# Reading a nanobody interface, side chain by side chain

The target, an Arm DNA-binding domain-containing protein from Bacteroidales: MEKINLYVAVEQMKRITISRGTFSIKFRKWNRQTRDGGDMVILTAARLRKKATDESIENSSYKLFLTDTTTGRPLNCWECLVMEFNGKRITI

The starting nanobody: EVQLVESGGGVVQPGGSLRLSCAASGFTISTYVLYWYRQAAGIERELIASIILGGIIFYVDSVKGRFTISRDNSENTMYLQMNSLRAEDTGLYYCAALNMRALRQGNPGRSAYWGQGTLVTVSS

This is the structural model for those sequences.
């Protein structure tokens, strides 16, 4: 599988979003309520979004704010838990 | 000079335990995202566990319940306690550290550090 550095991937996410395109992303999600980490989330067509003013997110400066364009659903994830971007494996 | 050094690898029987250490020098681990990866022969390196910011710990399914990641900030060292070892756990184990602040400041060449790895062999 082809690889991409995390910094480069995030820079590409920004460029794609500005050009009104979409990207695919796979990341692991932490669930505080179940205390169970490692659930995999796959978005086939996503964009970056700005954090909403009323969105209270701890450590927001280390997270990516996403829109799933297939559903309109807003999500967020830890940048450091992104696993794949556009079919490429994330490296650090 | 920044350095990560793994230790604690060795040969064990199935069902056995090992404790890996990852000693850091040249930086303070408490402000970094910390990882354990492993690489079995003929396959690509895989993430197995991490401590992310805020102390949140995450494991992949294949090790959950058997492995425990931890850190001791006073010793500047991360650990991986591996219990109930299986033949499929054989591989080269790497620690890594990611400085999210450096990454976000556009300084990727100084944002990630890797150890050289420690070998774990599980065989009967």
């Amino acid at each position: 599988m082809e690889k991409i550095n995390l910094y480069v991937a995030v820079e590409q996410m920004k460029r794609i979003t500005i050009s009104r395109g979409t990207f695919s992303i796979k990341f692991r999600k932490w669930n505080r309520q179940t205390r169970d980490g490692g659930d995999m989330v796959i978005l086939t067509a996503a964009r970056l979004r700005k954090k909403a003013t009323d969105e209270s997110i701890e450590n927001s400066s280390y997270k990516l704010f996403l829109t799933d364009t297939t559903t309109g659903r807003p999500l967020n994830c830890w940048e450091c838990l992104v696993m794949e971007f556009n079919g490429k494996r994330i490296t650090i | 000079e920044v350095q990560l050094v793994e230790s604690g690898g060795g040969v064990v029987q199935p069902g056995g335990s090992l404790r890996l250490s990852c000693a850091a020098s040249g930086f303070t681990i408490s402000t970094y995202v910390l990882y354990w990866y492993r690489q079995a022969a003929g396959i690509e390196r895989e993430l197995i566990a991490s401590i992310i910011l805020g102390g949140i710990i995450f494991y992949v399914d294949s090790v959950k319940g058997r492995f425990t990641i931890s850190r001791d900030n006073s010793e500047n060292t991360m650990y991986l306690q591996m219990n109930s070892l299986r033949a499929e756990d054989t591989g080269l184990y790497y620690c890594a550290a990611l400085n999210m602040r450096a990454l976000r400041q556009g300084n990727p060449g100084r944002s990630a550090y890797w150890g050289q790895g420690t070998l774990v062999t599980v065989s009967s």

Nothing here is measured: all structures and effects on binding are computed predictions. Numbering is sequential along each chain, with no antibody scheme, and residues are the binder's unless assigned to the target.

The site centres on target W78, E79, C80 and L81. CDR1 meets target C80 and I92, CDR2 lies against target W30, Y62 and W78, and CDR3 reaches target L6, Y7, S61, Y62 and I92. Each round modifies the current lead, initially the starting design.

## 1. L53->V/A96->S/L98->H

Following L53->V/A96->S/L98->H, the complex shows greatly impaired predicted binding. In the lead, L53 rests on target Y62 and W78, while L98 covers target I92 and A96 grazes it. The variant cannot be placed reliably, so its contacts offer no explanation.

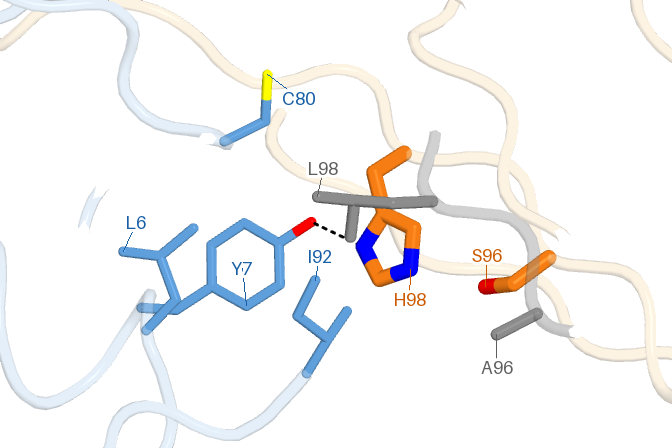
L98->H and A96->S near target C80 and I92, with old side chains gray, new ones orange and target residues blue. In every panel, a dashed line is a polar contact in that particular model; a bond that most other predictions lack is treated as absent in the text.

## 2. V33->I/I52->V/M100->Y

For V33->I/I52->V/M100->Y, the prediction is weakened binding. I33 still meets target C80, and Y100 adds hydrogen bonds to target E79 and the S61 backbone. However, V52 loses target L81, L53 loses target W78 and L98 loses target I92. Lost packing may outweigh the polar gains.

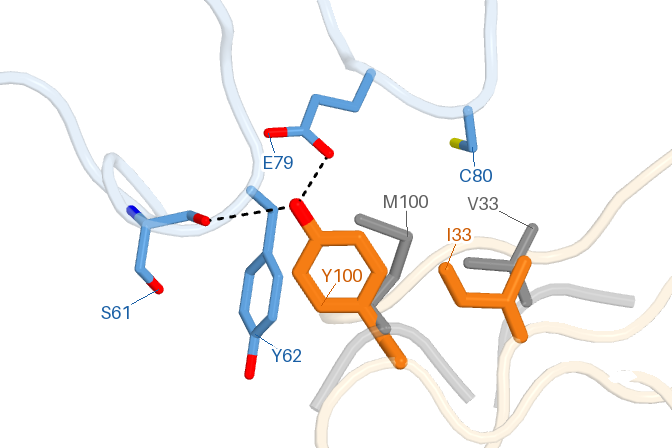
M100->Y and V33->I with target S61, Y62, E79 and C80.

## 3. F58->L

The F58->L variant is predicted to bind more tightly and becomes the current lead. This CDR2 position keeps target G37 and L81 while exchanging target R28 for W30, and V60 picks up target R28. Leucine may fit this strand surface more easily than a rigid ring.

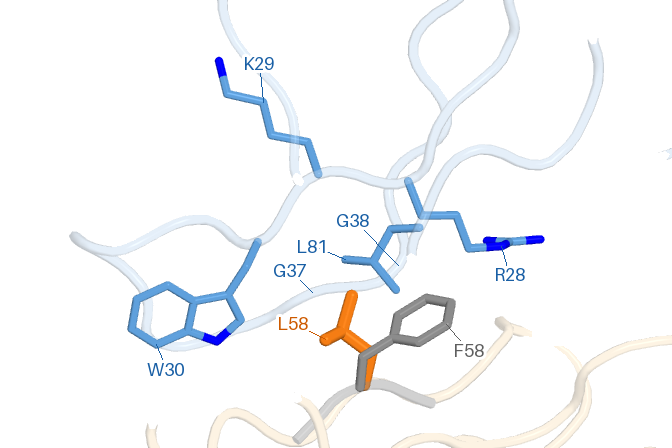
F58->L among target R28, W30, G37 and L81.

## 4. Y35->Q

After Y35->Q, modelled binding is severely impaired. The CDR1 tyrosine hydrogen-bonds to the backbone of target C80 and lies against target I92. Glutamine only brushes either residue, probably because it lacks the ring's reach and broad packing face.

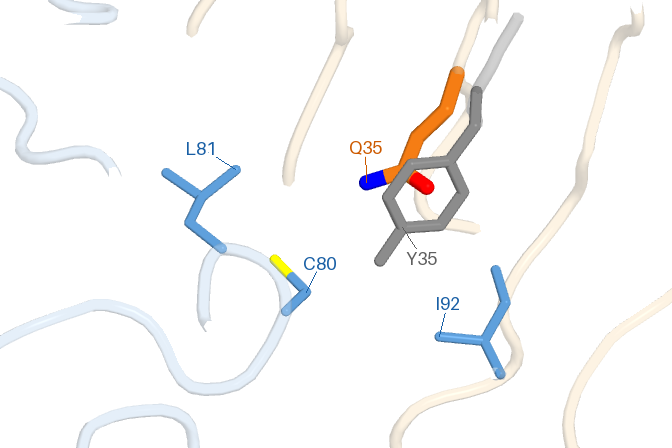
Y35->Q beside target C80 and I92.

## 5. R104->I

For R104->I, the model calls binding weakened. In the current lead, this CDR3 arginine forms a salt bridge with target E79 and a hydrogen bond to the target S61 backbone. Isoleucine touches target S61 and Y62 but can make neither polar link, a likely cost. Y35 also loses its hydrogen bond.

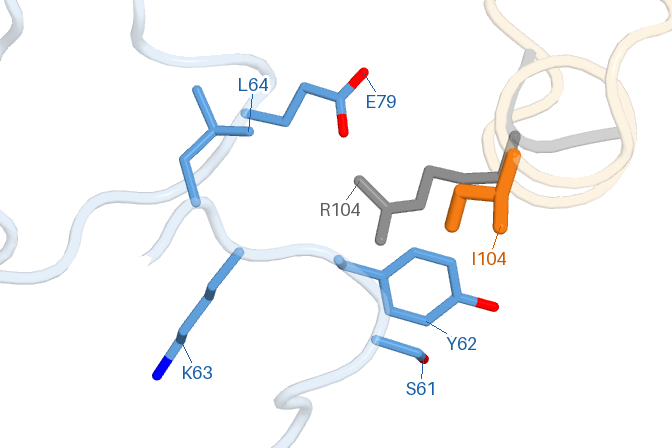
R104->I with target S61, Y62 and E79.

## 6. Y59->N/L103->F

The Y59->N/L103->F variant is expected to bind less tightly than the current lead. Position 59 skims target G37 and G38 either way. F103 keeps target L6 and Y7 and adds target E79, but I56 loses target W78 and M100 loses target C80. Neither replacement can be blamed alone.

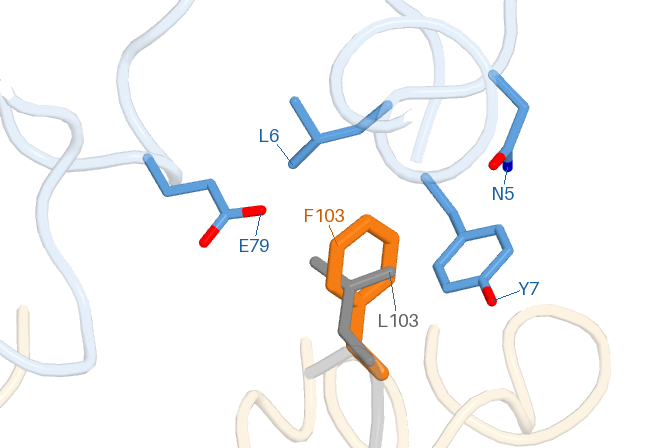
L103->F against target L6, Y7 and E79.

## 7. I56->N/L58->F

With I56->N/L58->F, the complex shows poorer predicted binding. N56 retains target W30 but leaves target W78, while F58 adds target K29. Round 3 suggests that restoring phenylalanine contributes to the loss, despite its added contact.

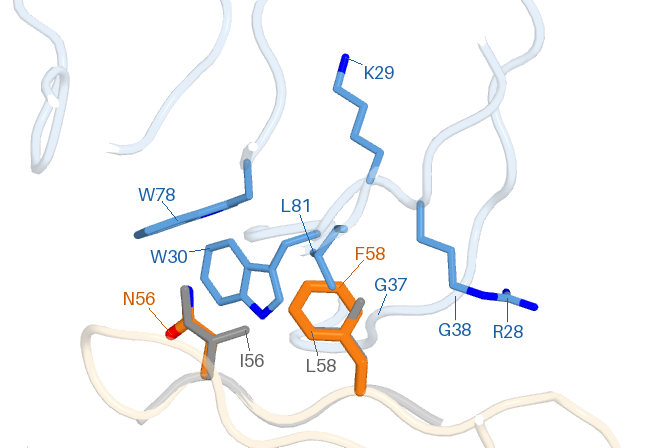
L58->F and I56->N near target K29, W30 and W78.

## 8. I52->L/M100->H/A112->V

For I52->L/M100->H/A112->V, the prediction is much weaker binding. L52 gives up target W78, H100 hydrogen-bonds to target E79 but leaves target C80, and V112 stays on target I92. The Y35 hydrogen bond and the L47 contact with target M83 also vanish, suggesting a wider disturbance.

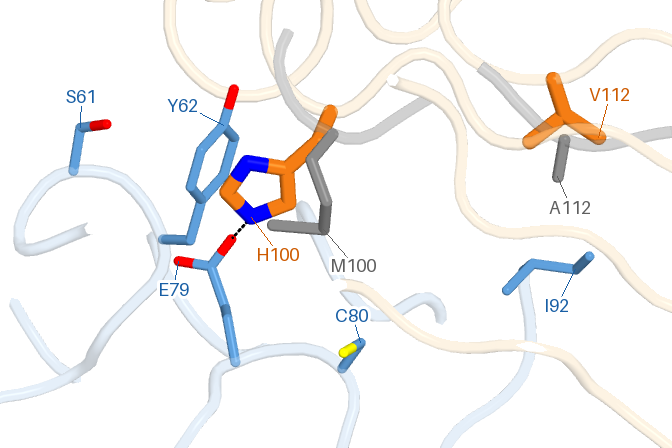
M100->H and A112->V with target E79, C80 and I92.

## 9. I56->N

The I56->N variant is predicted to bind about as tightly as the current lead, which is retained. Position 56 again keeps target W30 and loses target W78, so the latter contact seems dispensable. This points to L58->F as the likely liability in round 7.

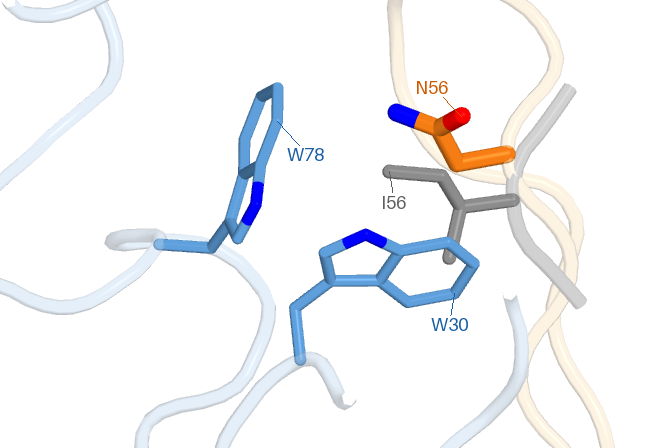
I56->N beside target W30 and W78.

## 10. L98->W/R104->M

Following L98->W/R104->M, computed binding falls sharply, and no dependable pose emerges. Tryptophan might crowd the space L98 fills against target C80 and I92, and methionine cannot reproduce the salt bridge to target E79. Both ideas rest on the lead's structure alone.

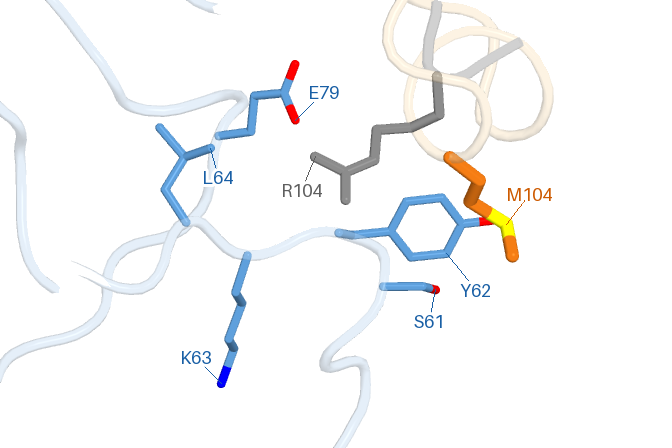
R104->M overlaid on the lead's pose, near target S61, Y62 and E79.

## 11. L103->Y/A112->S

For L103->Y/A112->S, the model calls binding improved, and both replacements enter the current lead. Y103 keeps the target's helical L6 and Y7 and hydrogen-bonds to target E79. S112 stays against target I92 and bonds to its backbone. Each hydroxyl finds a partner, so either could help, although M100 loses target E79 and C80.

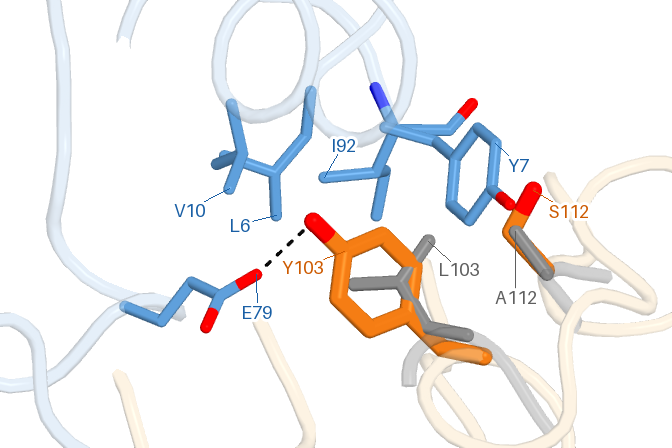
L103->Y and A112->S with target L6, Y7, E79 and I92.

## 12. L53->W/R104->T

The L53->W/R104->T variant is expected to bind far less tightly. W53 meets target Y62 and W78, as leucine does. T104 keeps target Y62 but loses the polar links to target S61 and E79. That echoes round 5, though tryptophan's bulk may also contribute.

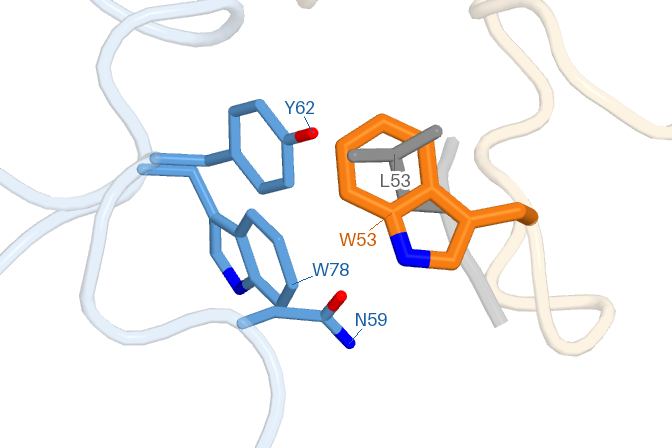
L53->W against target Y62 and W78.

## 13. I56->P

After I56->P, predicted binding is greatly impaired. Proline keeps target W30 and W78 and adds target L81, yet nearby L53 loses target Y62 and W78. Since asparagine is tolerated here, the likely problem is proline's constrained backbone reshaping CDR2.

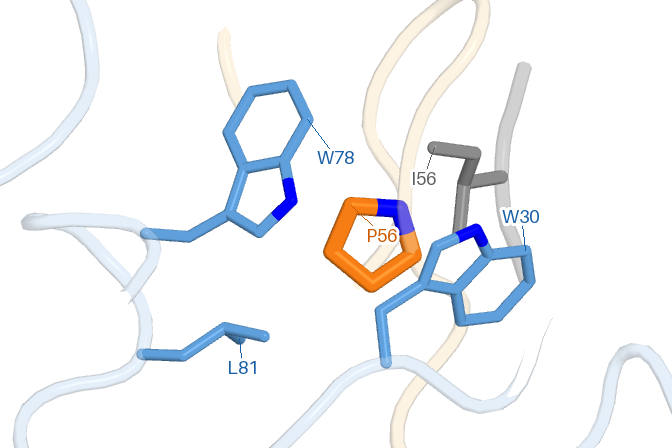
I56->P among target W30, W78 and L81.

## 14. I52->V

For I52->V, the prediction is weakened binding. Isoleucine spans target W78, C80 and L81, whereas valine loses the cysteine. One carbon smaller, it probably fills this hydrophobic patch less completely, which also fits round 2.

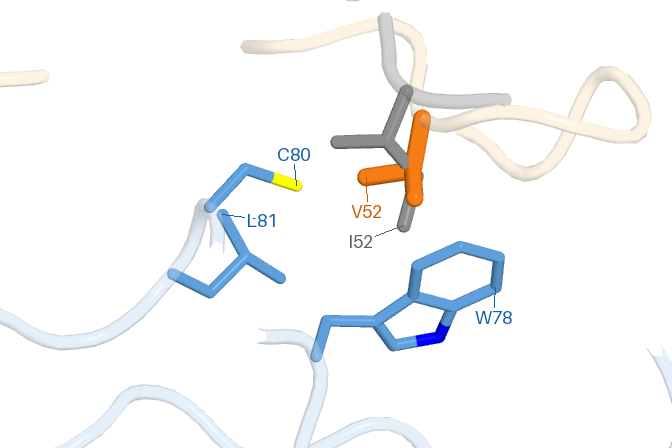
I52->V over target W78, C80 and L81.

## 15. I52->L/A102->L/Y103->L

The I52->L/A102->L/Y103->L variant is predicted to bind more tightly and becomes the current lead. L52 holds target W78 and L81 but not C80. Position 102 has no stable contact before or after, and L103 surrenders the hydrogen bond to target E79.

These local contacts do not explain the gain. It may come from neighbouring packing, as L98 regains target C80 and M100 regains target E79 and C80. I52->L also appears in round 8, a reminder that a combination's outcome says little about each member.

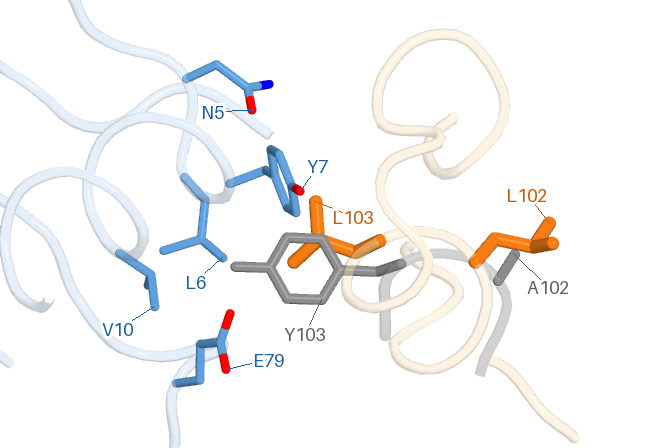
Y103->L and A102->L with target L6, Y7 and E79.

## 16. Y59->F/L103->P/S111->T

Following Y59->F/L103->P/S111->T, modelled binding is much poorer. Neither F59 nor T111 holds a lasting contact, and P103 keeps target Y7 but loses target L6. The binder shifts and the Y35 hydrogen bond breaks. Proline distorting CDR3 is plausible, but is not tested alone.

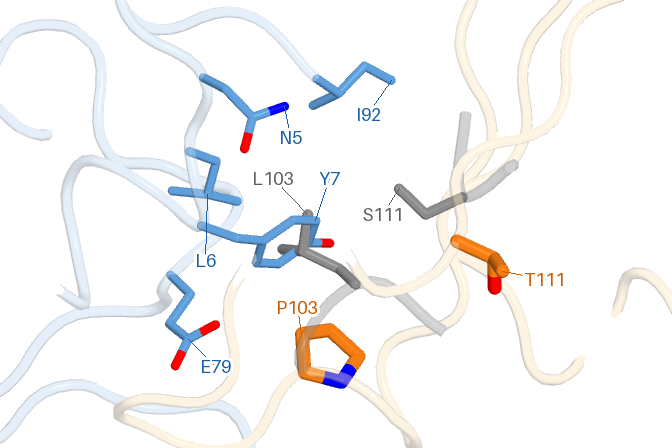
L103->P and S111->T with target L6, Y7 and I92.

## 17. Y35->L

For Y35->L, the model calls binding greatly weakened. Leucine cannot hydrogen-bond to the target C80 backbone and scarcely reaches target I92, while L98 and M100 both lose target C80. Together with round 4, this suggests that neither polarity nor hydrophobicity alone can stand in for tyrosine.

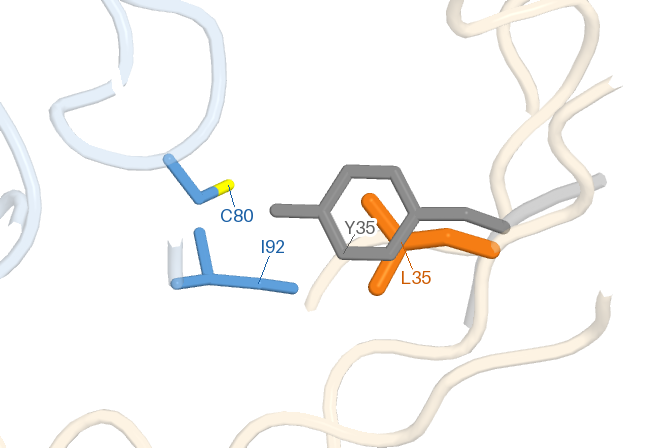
Y35->L beside target C80 and I92.

## 18. L98->W

The L98->W variant is predicted to bind far less tightly. Leucine sits against target C80 and I92, whereas the variant has no trustworthy pose. This replacement alone could therefore account for round 10. With histidine in round 1, it hints that rings fit poorly here.

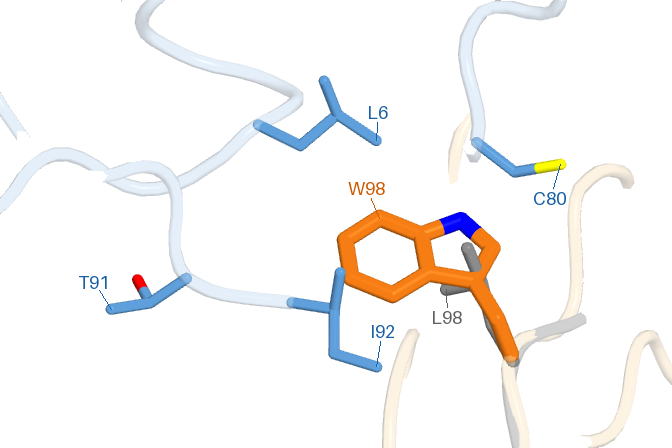
L98->W overlaid on the lead's pose, near target C80 and I92.

## What this target wants

The best design overall comes from round 15: EVQLVESGGGVVQPGGSLRLSCAASGFTISTYVLYWYRQAAGIERELIASILLGGIILYVDSVKGRFTISRDNSENTMYLQMNSLRAEDTGLYYCAALNMRLLRQGNPGRSSYWGQGTLVTVSS

It carries I52->L/F58->L/A102->L/A112->S, has a confidently modelled interface, and is predicted to bind far better than the start.

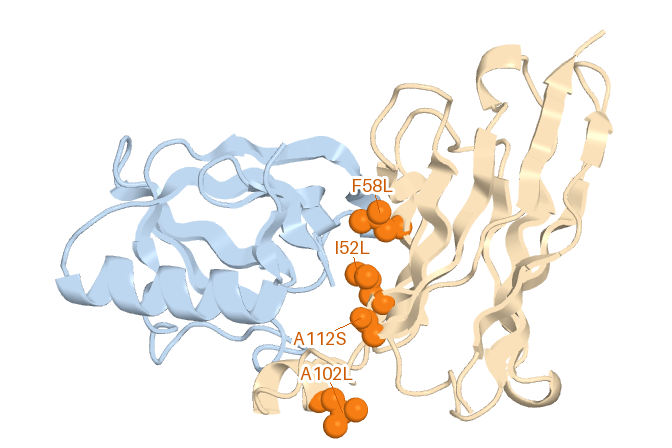
The final complex, target pale blue and binder pale orange, with side chains that differ from the start as orange spheres.

The predictions favor a closely fitted hydrophobic interface with well-placed polar groups. Around target C80 and I92, they favor tyrosine at 35 and leucine at 98, with serine at 112 as a possible aid. Arginine at 104 suits target E79 and the nearby backbone.

Medium aliphatic side chains carry much of the rest: leucine or isoleucine at 52 over target W78 and L81, and leucine at 58 by target G37. The best design also retains L53 and M100 on target Y62, and L103 on target L6 and Y7.

The predictions argue against shortening 35 or 52, putting tryptophan at 98 or phenylalanine at 58, removing the charge at 104, and introducing proline at 56 or, less certainly, 103. An added contact is no assurance of a gain, especially when neighbouring packing is lost.